Biochemist: The target is a DUF2283 domain-containing protein from Anaerobutyricum hallii.

Target sequence: MIQVKNYSYYYDKKYDDLLITFNARIPTYSDEVHNNIYLIYSEEDDSVIGTQIMYFKKRSLETLKKYLPRFLFDTVEELKLEVE

Starting antibody Fv: VH: EVQLQESGPSLVKPSQTLSLTCSVTGDSITNRPNSWIRKFPGNKLEYMGYIVFENVIFYHPSLKSRISITRDTSKNQYYLQLNSVTTEDTATYYCARRPLSYWGQGTSVTVSS VL: DIVLTQSPATLSVTPGDSVSLSCRASQSVGNRLHWYQQKSHESPRLLIKYAKTLASGIPSRFSGSGSGTDFTLSINSVETEDFGMYFCQQNYNSSRTFGGGTKLEIK

The predicted pose of the binder on its target:
Amino acid sequence: MIQVKNYSYYYDKKYDDLLITFNARIPTYSDEVHNNIYLIYSEEDDSVIGTQIMYFKKRSLETLKKYLPRFLFDTVEELKLEVE
Amino acid sequence: EVQLQESGPSLVKPSQTLSLTCSVTGDSITNRPNSWIRKFPGNKLEYMGYIVFENVIFYHPSLKSRISITRDTSKNQYYLQLNSVTTEDTATYYCARRPLSYWGQGTSVTVSS
Amino acid sequence: DIVLTQSPATLSVTPGDSVSLSCRASQSVGNRLHWYQQKSHESPRLLIKYAKTLASGIPSRFSGSGSGTDFTLSINSVETEDFGMYFCQQNYNSSRTFGGGTKLEIK
Repeated sequence: MIQVKNYSYYYDKKYDDLLITFNARIPTYSDEVHNNIYLIYSEEDDSVIGTQIMYFKKRSLETLKKYLPRFLFDTVEELKLEVE
Repeated sequence: EVQLQESGPSLVKPSQTLSLTCSVTGDSITNRPNSWIRKFPGNKLEYMGYIVFENVIFYHPSLKSRISITRDTSKNQYYLQLNSVTTEDTATYYCARRPLSYWGQGTSVTVSS
Repeated sequence: DIVLTQSPATLSVTPGDSVSLSCRASQSVGNRLHWYQQKSHESPRLLIKYAKTLASGIPSRFSGSGSGTDFTLSINSVETEDFGMYFCQQNYNSSRTFGGGTKLEIK
């Protein structure tokens, strides 16, 4: 069985700003859950479809785990090692 | 079709805990904001808070010390607890989803001796 | 905290009149302002989302305008079923504040 990742990410190295979206072609809104950490919601059904994290590399994994749901945190943990 | 239904006591004594249940049918409560809102006798609405995940919860600052919103995804239900109620907590309580497209019918709660 | 001030508090009109209801925010909320109607003994009903977008099933005599801090709900040719309470609500920050409401009543 083949698992297919269905998320996109963008990391702005200049501002240390990470954006993750699981459904990139629909209207969205965001909500700040902690200072400069946002959850992204679908306008169509209010489901959580991503996150935006400002000052991404400066934040500890402990802080990110506290404010992100498991599926987003797992993705963020992986990306923290990969983006430079 | 999504439907929300509030249930719980209609009368609670001061200093007790108000506990309400929202039962949702027609869609899952998982991965979505599930809200509690109340309307006071003077037609003032208050957004009490919401839960999306067990670690993603908002409480209105005026209620933060005494409110708890929880859920049981296996029953497709979410819950309100409001501790230490006073007569000022007398209101109609609604469950609803953001952007508040679906509302329950509301349940009237009176806080009285 | 973001305060929404609705005016007038009460608006008395005759069916057929056209009316405008005001909502002013204490700071900019962009377009993240919604309008609700609540009739006696009913749950609130969403009328307008994101300042201007008519919600599904809402008659076209309702419309919304504004952005930032000043918002208007307009009803063209009020019908008898339109009497009741109207609330604005901001979804810009986590407090999700409601306005104090405008009562639309006959006469």

Structural biologist: Every structure and every effect on binding here comes from a computer model's assessment of the interface, not from measurement.

Biochemist: Numbering each chain sequentially, what does heavy R32Y in CDR-H1 do?

Structural biologist: Predicted binding is reduced. It trades a positive charge for an aromatic ring, but neither version docks reliably, so no contact explains the drop.

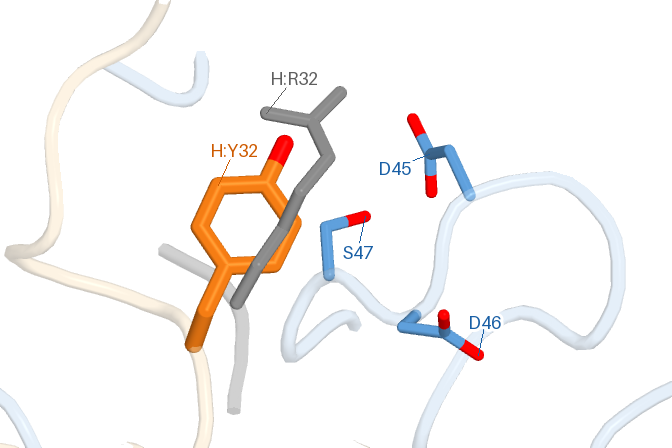
Heavy R32Y near target Asp45, Asp46 and Ser47, with the old side chain gray, the new one orange and the target's residues blue. Only one of the repeated predictions is pictured each time, with dashes for its possible hydrogen bonds; the text counts only contacts that most of the models share.

Biochemist: And heavy R98Q, in CDR-H3?

Structural biologist: That is expected to hurt. Glutamine keeps hydrogen bonding but drops the charge, which may matter against an acidic target, though the placement remains uncertain.

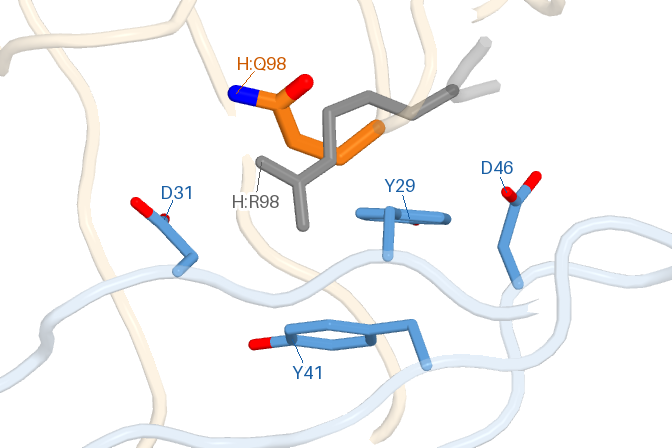
Heavy R98Q with target Tyr29, Asp31, Tyr41 and Asp46.

Biochemist: What about heavy V52I, in CDR-H2?

Structural biologist: Predicted affinity decreases. Isoleucine adds just one carbon, and without a dependable pose I cannot say why that costs anything.

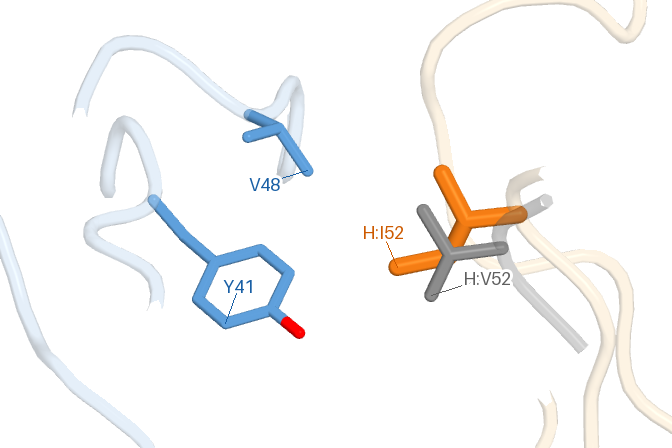
Heavy V52I with target Tyr41 and Val48.

Biochemist: Suppose heavy F53L is paired with light Y50I.

Structural biologist: The variant is predicted to bind more weakly. Aromatic rings in CDR-H2 and CDR-L2 both become aliphatic, the docking stays unsettled, and neither mutation can be singled out.

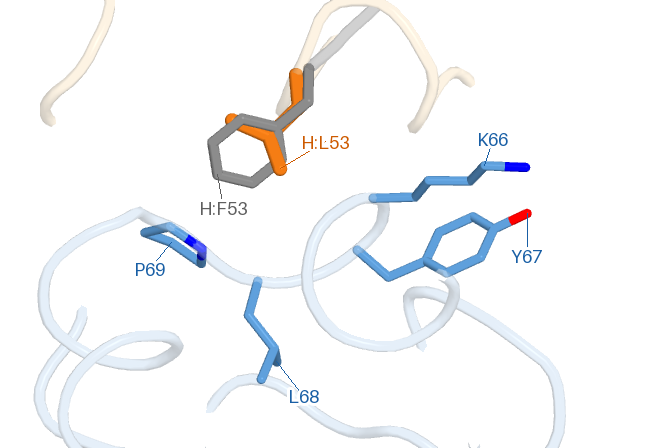
Heavy F53L with target Lys66, Tyr67, Leu68 and Pro69, the old binder laid onto the new pose.

Biochemist: How does heavy S101A, in CDR-H3, fare?

Structural biologist: Predicted binding is improved, making this the running best. The antibody now takes a definite pose, yet Ala101 has no consistent contact with the target. Losing the hydroxyl may act indirectly, through the loop's shape.

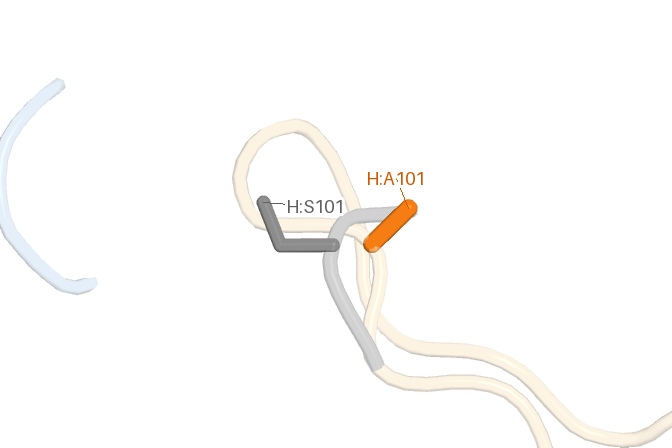
Heavy S101A, with no target residue close enough to be drawn.

Biochemist: On that background, what about heavy P33L with heavy L100R?

Structural biologist: Predicted affinity decreases sharply. Heavy Pro33 rests against target Tyr41 and Asp46, while heavy Leu100 only grazes target Glu44. With both replaced, the pose becomes unreliable. Proline's compact, rigid ring may be the greater loss, but the pair does not isolate it.

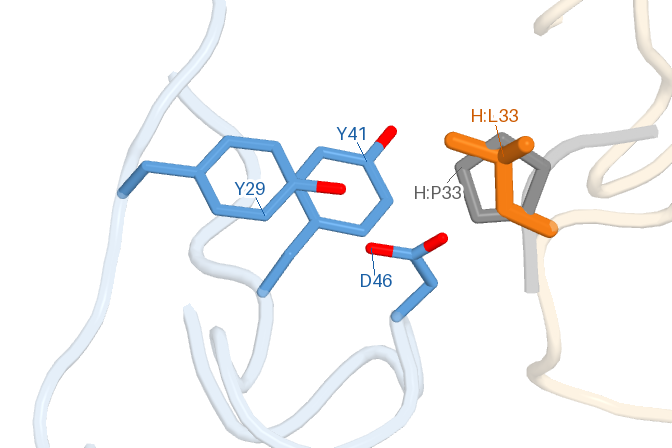
Heavy P33L with target Tyr29, Tyr41 and Asp46.

Biochemist: And heavy R98V together with light R32Q?

Structural biologist: That is expected to hurt badly. In the running best, heavy Arg98 hydrogen-bonds to target Tyr29 and forms a salt bridge with target Asp31, and light Arg32 lies against the same tyrosine. The variant has no clear placement, plausibly because it gives up both positive charges beside an acidic patch.

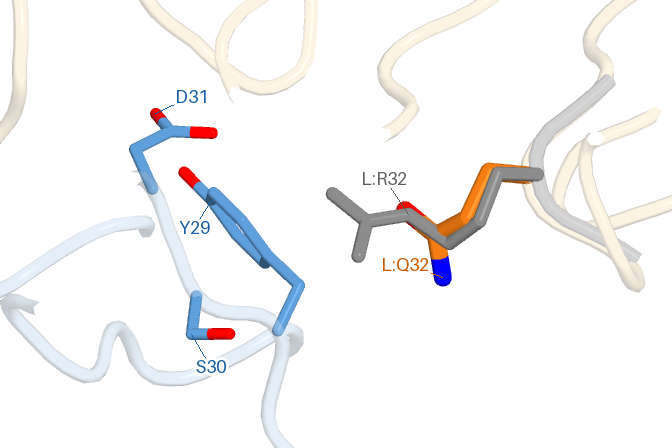
Light R32Q with target Tyr29, Ser30 and Asp31, the variant laid onto the earlier design's pose.

Biochemist: What happens with heavy R97L, at the base of CDR-H3?

Structural biologist: Predicted binding is reduced. Arg97 only brushes target Asp46, yet leucine leaves the docking uncertain. The arginine may offer a favorable charge nearby or support the loop.

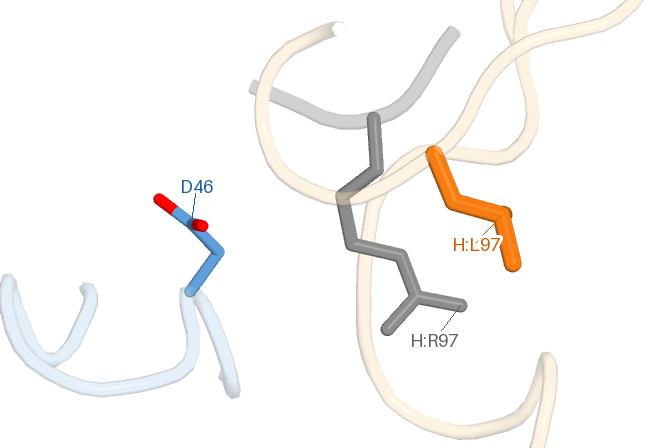
Heavy R97L with target Asp46.

Biochemist: How about heavy P99N with heavy L100K?

Structural biologist: Predicted binding is essentially unchanged, so the running best stands. Heavy Pro99 lies against target Asp46, whereas asparagine meets target Tyr29 and hydrogen-bonds to the backbone of Glu43. Lysine turns a glancing contact with target Glu44 into a hydrogen bond to its backbone. The new bonds may merely offset lost packing and the cost of shedding water.

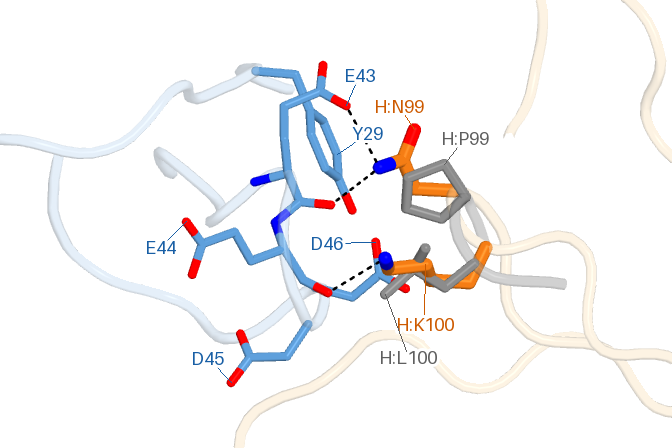
Heavy P99N and L100K with target Tyr29, Glu43, Glu44, Asp45 and Asp46.

Biochemist: What does heavy F53L do as the only change to the running best?

Structural biologist: Predicted affinity increases greatly, and it joins S101A in the running best. Phenylalanine touches target Val48, Pro69 and Phe71, while leucine settles against Leu68 and Pro69. Heavy Asn31 now reaches target Pro69, and heavy Asn55 exchanges a hydrogen bond to the target's Leu68 backbone for packing against its helical Lys66 and Tyr67. The smaller side chain probably lets the loop seat better on this hydrophobic patch. The earlier F53L variant carried light Y50I and lacked S101A, and either could explain the difference.

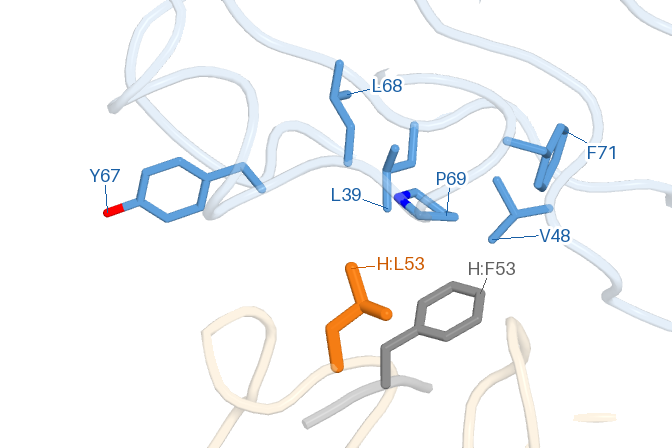
Heavy F53L with target Leu39, Val48, Tyr67, Leu68, Pro69 and Phe71.

Biochemist: And heavy R32Y in this setting?

Structural biologist: It is predicted to bind much more weakly. Heavy Arg32 hydrogen-bonds to the backbone of target Asp45 and lies along Asp46 and Ser47. Tyrosine keeps only the Ser47 contact, and heavy Asn31 loses target Pro69. Here the ring seems to fit the acidic loop poorly.

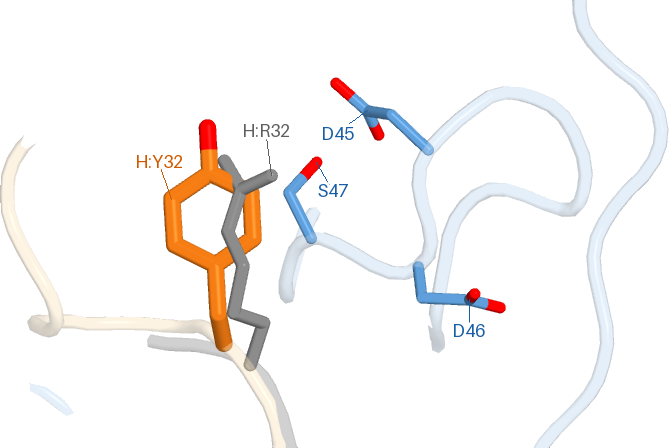
Heavy R32Y with target Asp45, Asp46 and Ser47.

Biochemist: What about heavy R32W with heavy P99I?

Structural biologist: Predicted binding is greatly reduced. Tryptophan covers target Asp45, Asp46 and Ser47 but lacks arginine's hydrogen bond. Isoleucine contacts both aspartates and bonds through its backbone to Asp46, and light Lys49 gains a bond to the target's Glu44 backbone. These contacts do not explain the loss, though crowding charged residues with so much hydrophobic bulk may be costly.

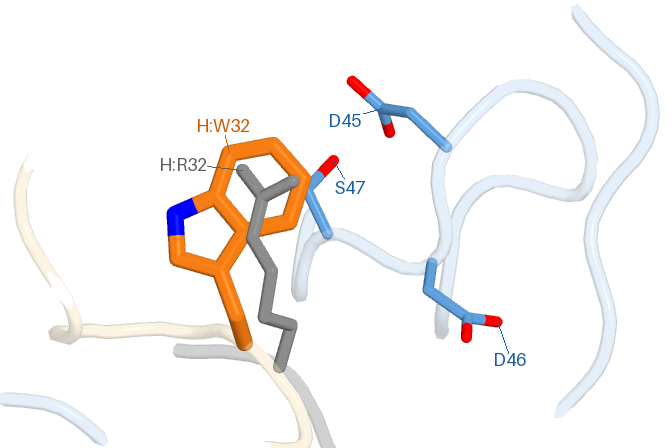
Heavy R32W with target Asp45, Asp46 and Ser47.

Biochemist: Take heavy R32Y with heavy L53M.

Structural biologist: Predicted affinity falls steeply. Arginine's hold on the target's acidic loop and leucine's fit against Leu68 and Pro69 give way to an undefined pose. R32Y alone is already expected to hurt here, so the flexible methionine's share is unclear.

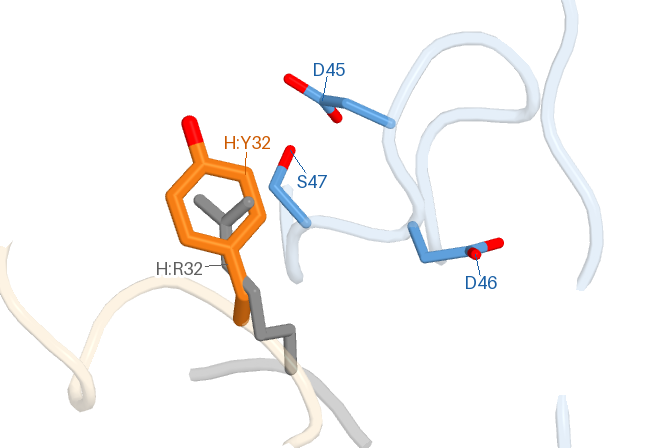
Heavy R32Y with target Asp45, Asp46 and Ser47.

Biochemist: And heavy R32K with heavy Y50K, in CDR-H2?

Structural biologist: The pair is expected to hurt considerably. Heavy Lys32 forms a salt bridge with target Asp46 but loses the Asp45 backbone bond. Heavy Lys50 bridges to target Asp31, which the tyrosine hardly reaches, and bonds to the Glu32 backbone. However, the pose shifts: heavy Asn31 loses its backbone pairing with target Val48, heavy Pro33 moves from target Asp46 to Asp31, and heavy Asp27 comes near the like-charged Asp46. The salt bridges apparently cannot repay that displacement.

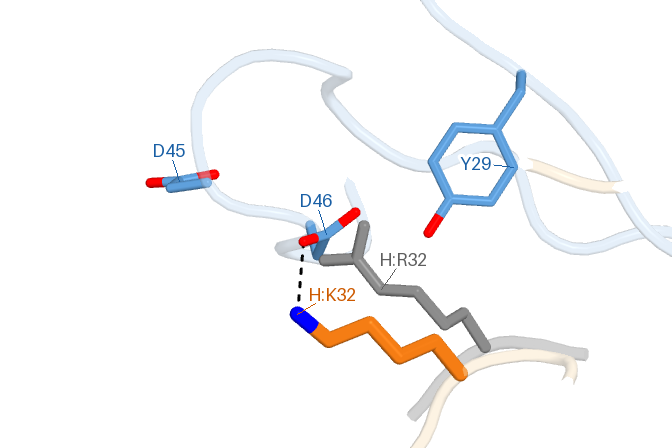
Heavy R32K with target Tyr29, Asp45 and Asp46, the old binder laid onto the new pose.

Biochemist: What does heavy V52G do?

Structural biologist: Predicted binding is much reduced. Valine makes only faint contact with target Tyr41 and Val48, but with glycine the antibody has no settled position. Since isoleucine also fares worse in the starting design, valine may be the size that best supports CDR-H2.

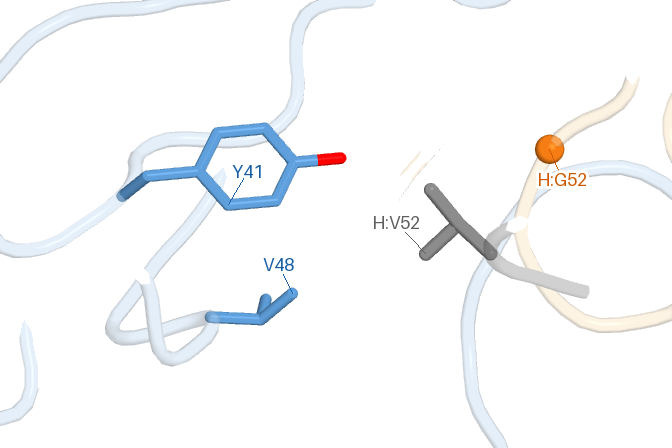
Heavy V52G with target Tyr41 and Val48.

Biochemist: How about heavy P33W with heavy L53H?

Structural biologist: Predicted affinity decreases markedly, and the docking becomes unreliable. Bulky tryptophan replaces the proline against target Tyr41 and Asp46, and polar histidine replaces the leucine against target Leu68 and Pro69. Either could spoil a close fit.

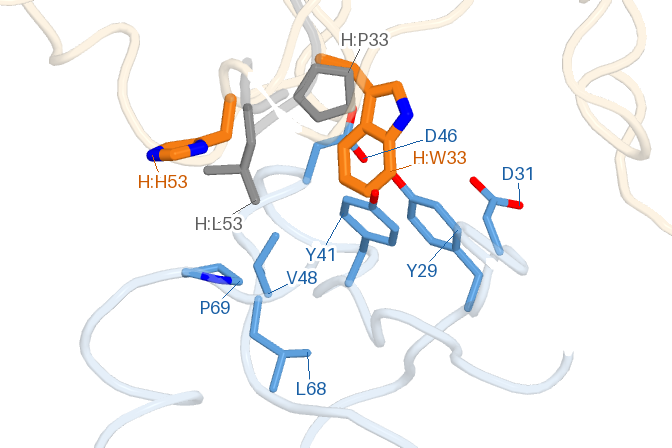
Heavy P33W and L53H with target Tyr29, Asp31, Tyr41, Asp46, Val48, Leu68 and Pro69, the variant laid onto the earlier design's pose.

Biochemist: And heavy R32Y with heavy P99T?

Structural biologist: This variant is predicted to bind much more tightly and becomes the running best. Tyrosine gives up arginine's hydrogen bond but now lies along target Asp45, Asp46 and Ser47. Threonine, which has the backbone NH that proline lacks, replaces packing on Asp46 with a backbone hydrogen bond to it. Heavy Arg98 gains a bond to the target's Asp45 backbone, heavy Phe58 meets target Val33, and heavy Asn31 moves from target Pro69 to Phe71.

Because R32Y alone is expected to hurt, threonine seems to let the ring fit, though P99T is never tried by itself. Isoleucine makes the same backbone bond alongside tryptophan, so that bond alone is evidently not enough.

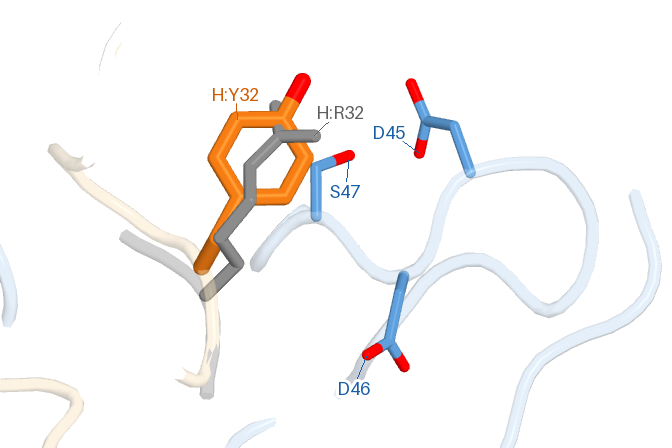
Heavy R32Y with target Asp45, Asp46 and Ser47.

Biochemist: Which design is best overall?

Structural biologist: That one, with heavy R32Y, F53L, P99T and S101A. Its interface is confidently modelled, and its predicted binding is far better than at the start.

Final design: VH: EVQLQESGPSLVKPSQTLSLTCSVTGDSITNYPNSWIRKFPGNKLEYMGYIVLENVIFYHPSLKSRISITRDTSKNQYYLQLNSVTTEDTATYYCARRTLAYWGQGTSVTVSS VL: DIVLTQSPATLSVTPGDSVSLSCRASQSVGNRLHWYQQKSHESPRLLIKYAKTLASGIPSRFSGSGSGTDFTLSINSVETEDFGMYFCQQNYNSSRTFGGGTKLEIK

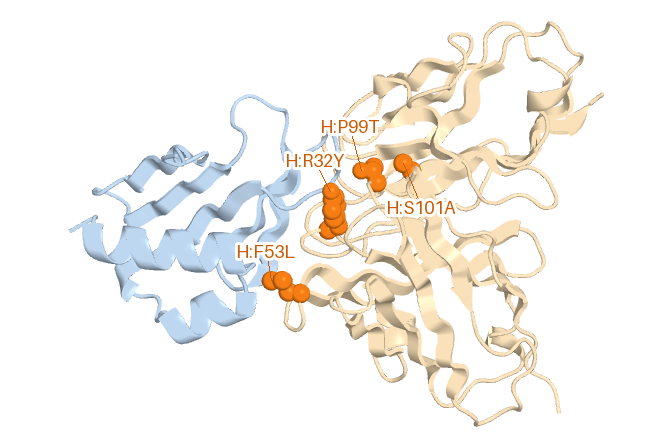
The whole final complex, with the target pale blue, the binder pale orange and the side chains that differ from the start as orange spheres.

Biochemist: So what does this target want from a binder?

Structural biologist: Along the target's acidic loop, the predictions favor heavy Tyr32 paired with the small, polar Thr99, a compact Pro33 against target Tyr41 and Asp46, and heavy Asn31 pairing backbones with target Val48. They favor positive charge at heavy Arg98, which ends up bridging target Asp45, and at light Arg32 and Arg96, which bridge target Asp31. Light Tyr50 rests on target Tyr29 and Glu43.

On the target's Lys66 to Pro69 stretch, they favor a medium aliphatic side chain, heavy Leu53, flanked by Asn55 and Val56, with Phe58 on target Val33. Heavy Val52, Arg97 and Ala101 appear to matter despite little direct contact.

They disfavor stripping the CDR-H3 arginines, resizing heavy Val52, and the pairs that enlarge heavy Pro33. An aromatic at heavy position 32 fares poorly without Thr99, and so do added salt bridges that come with a displaced pose.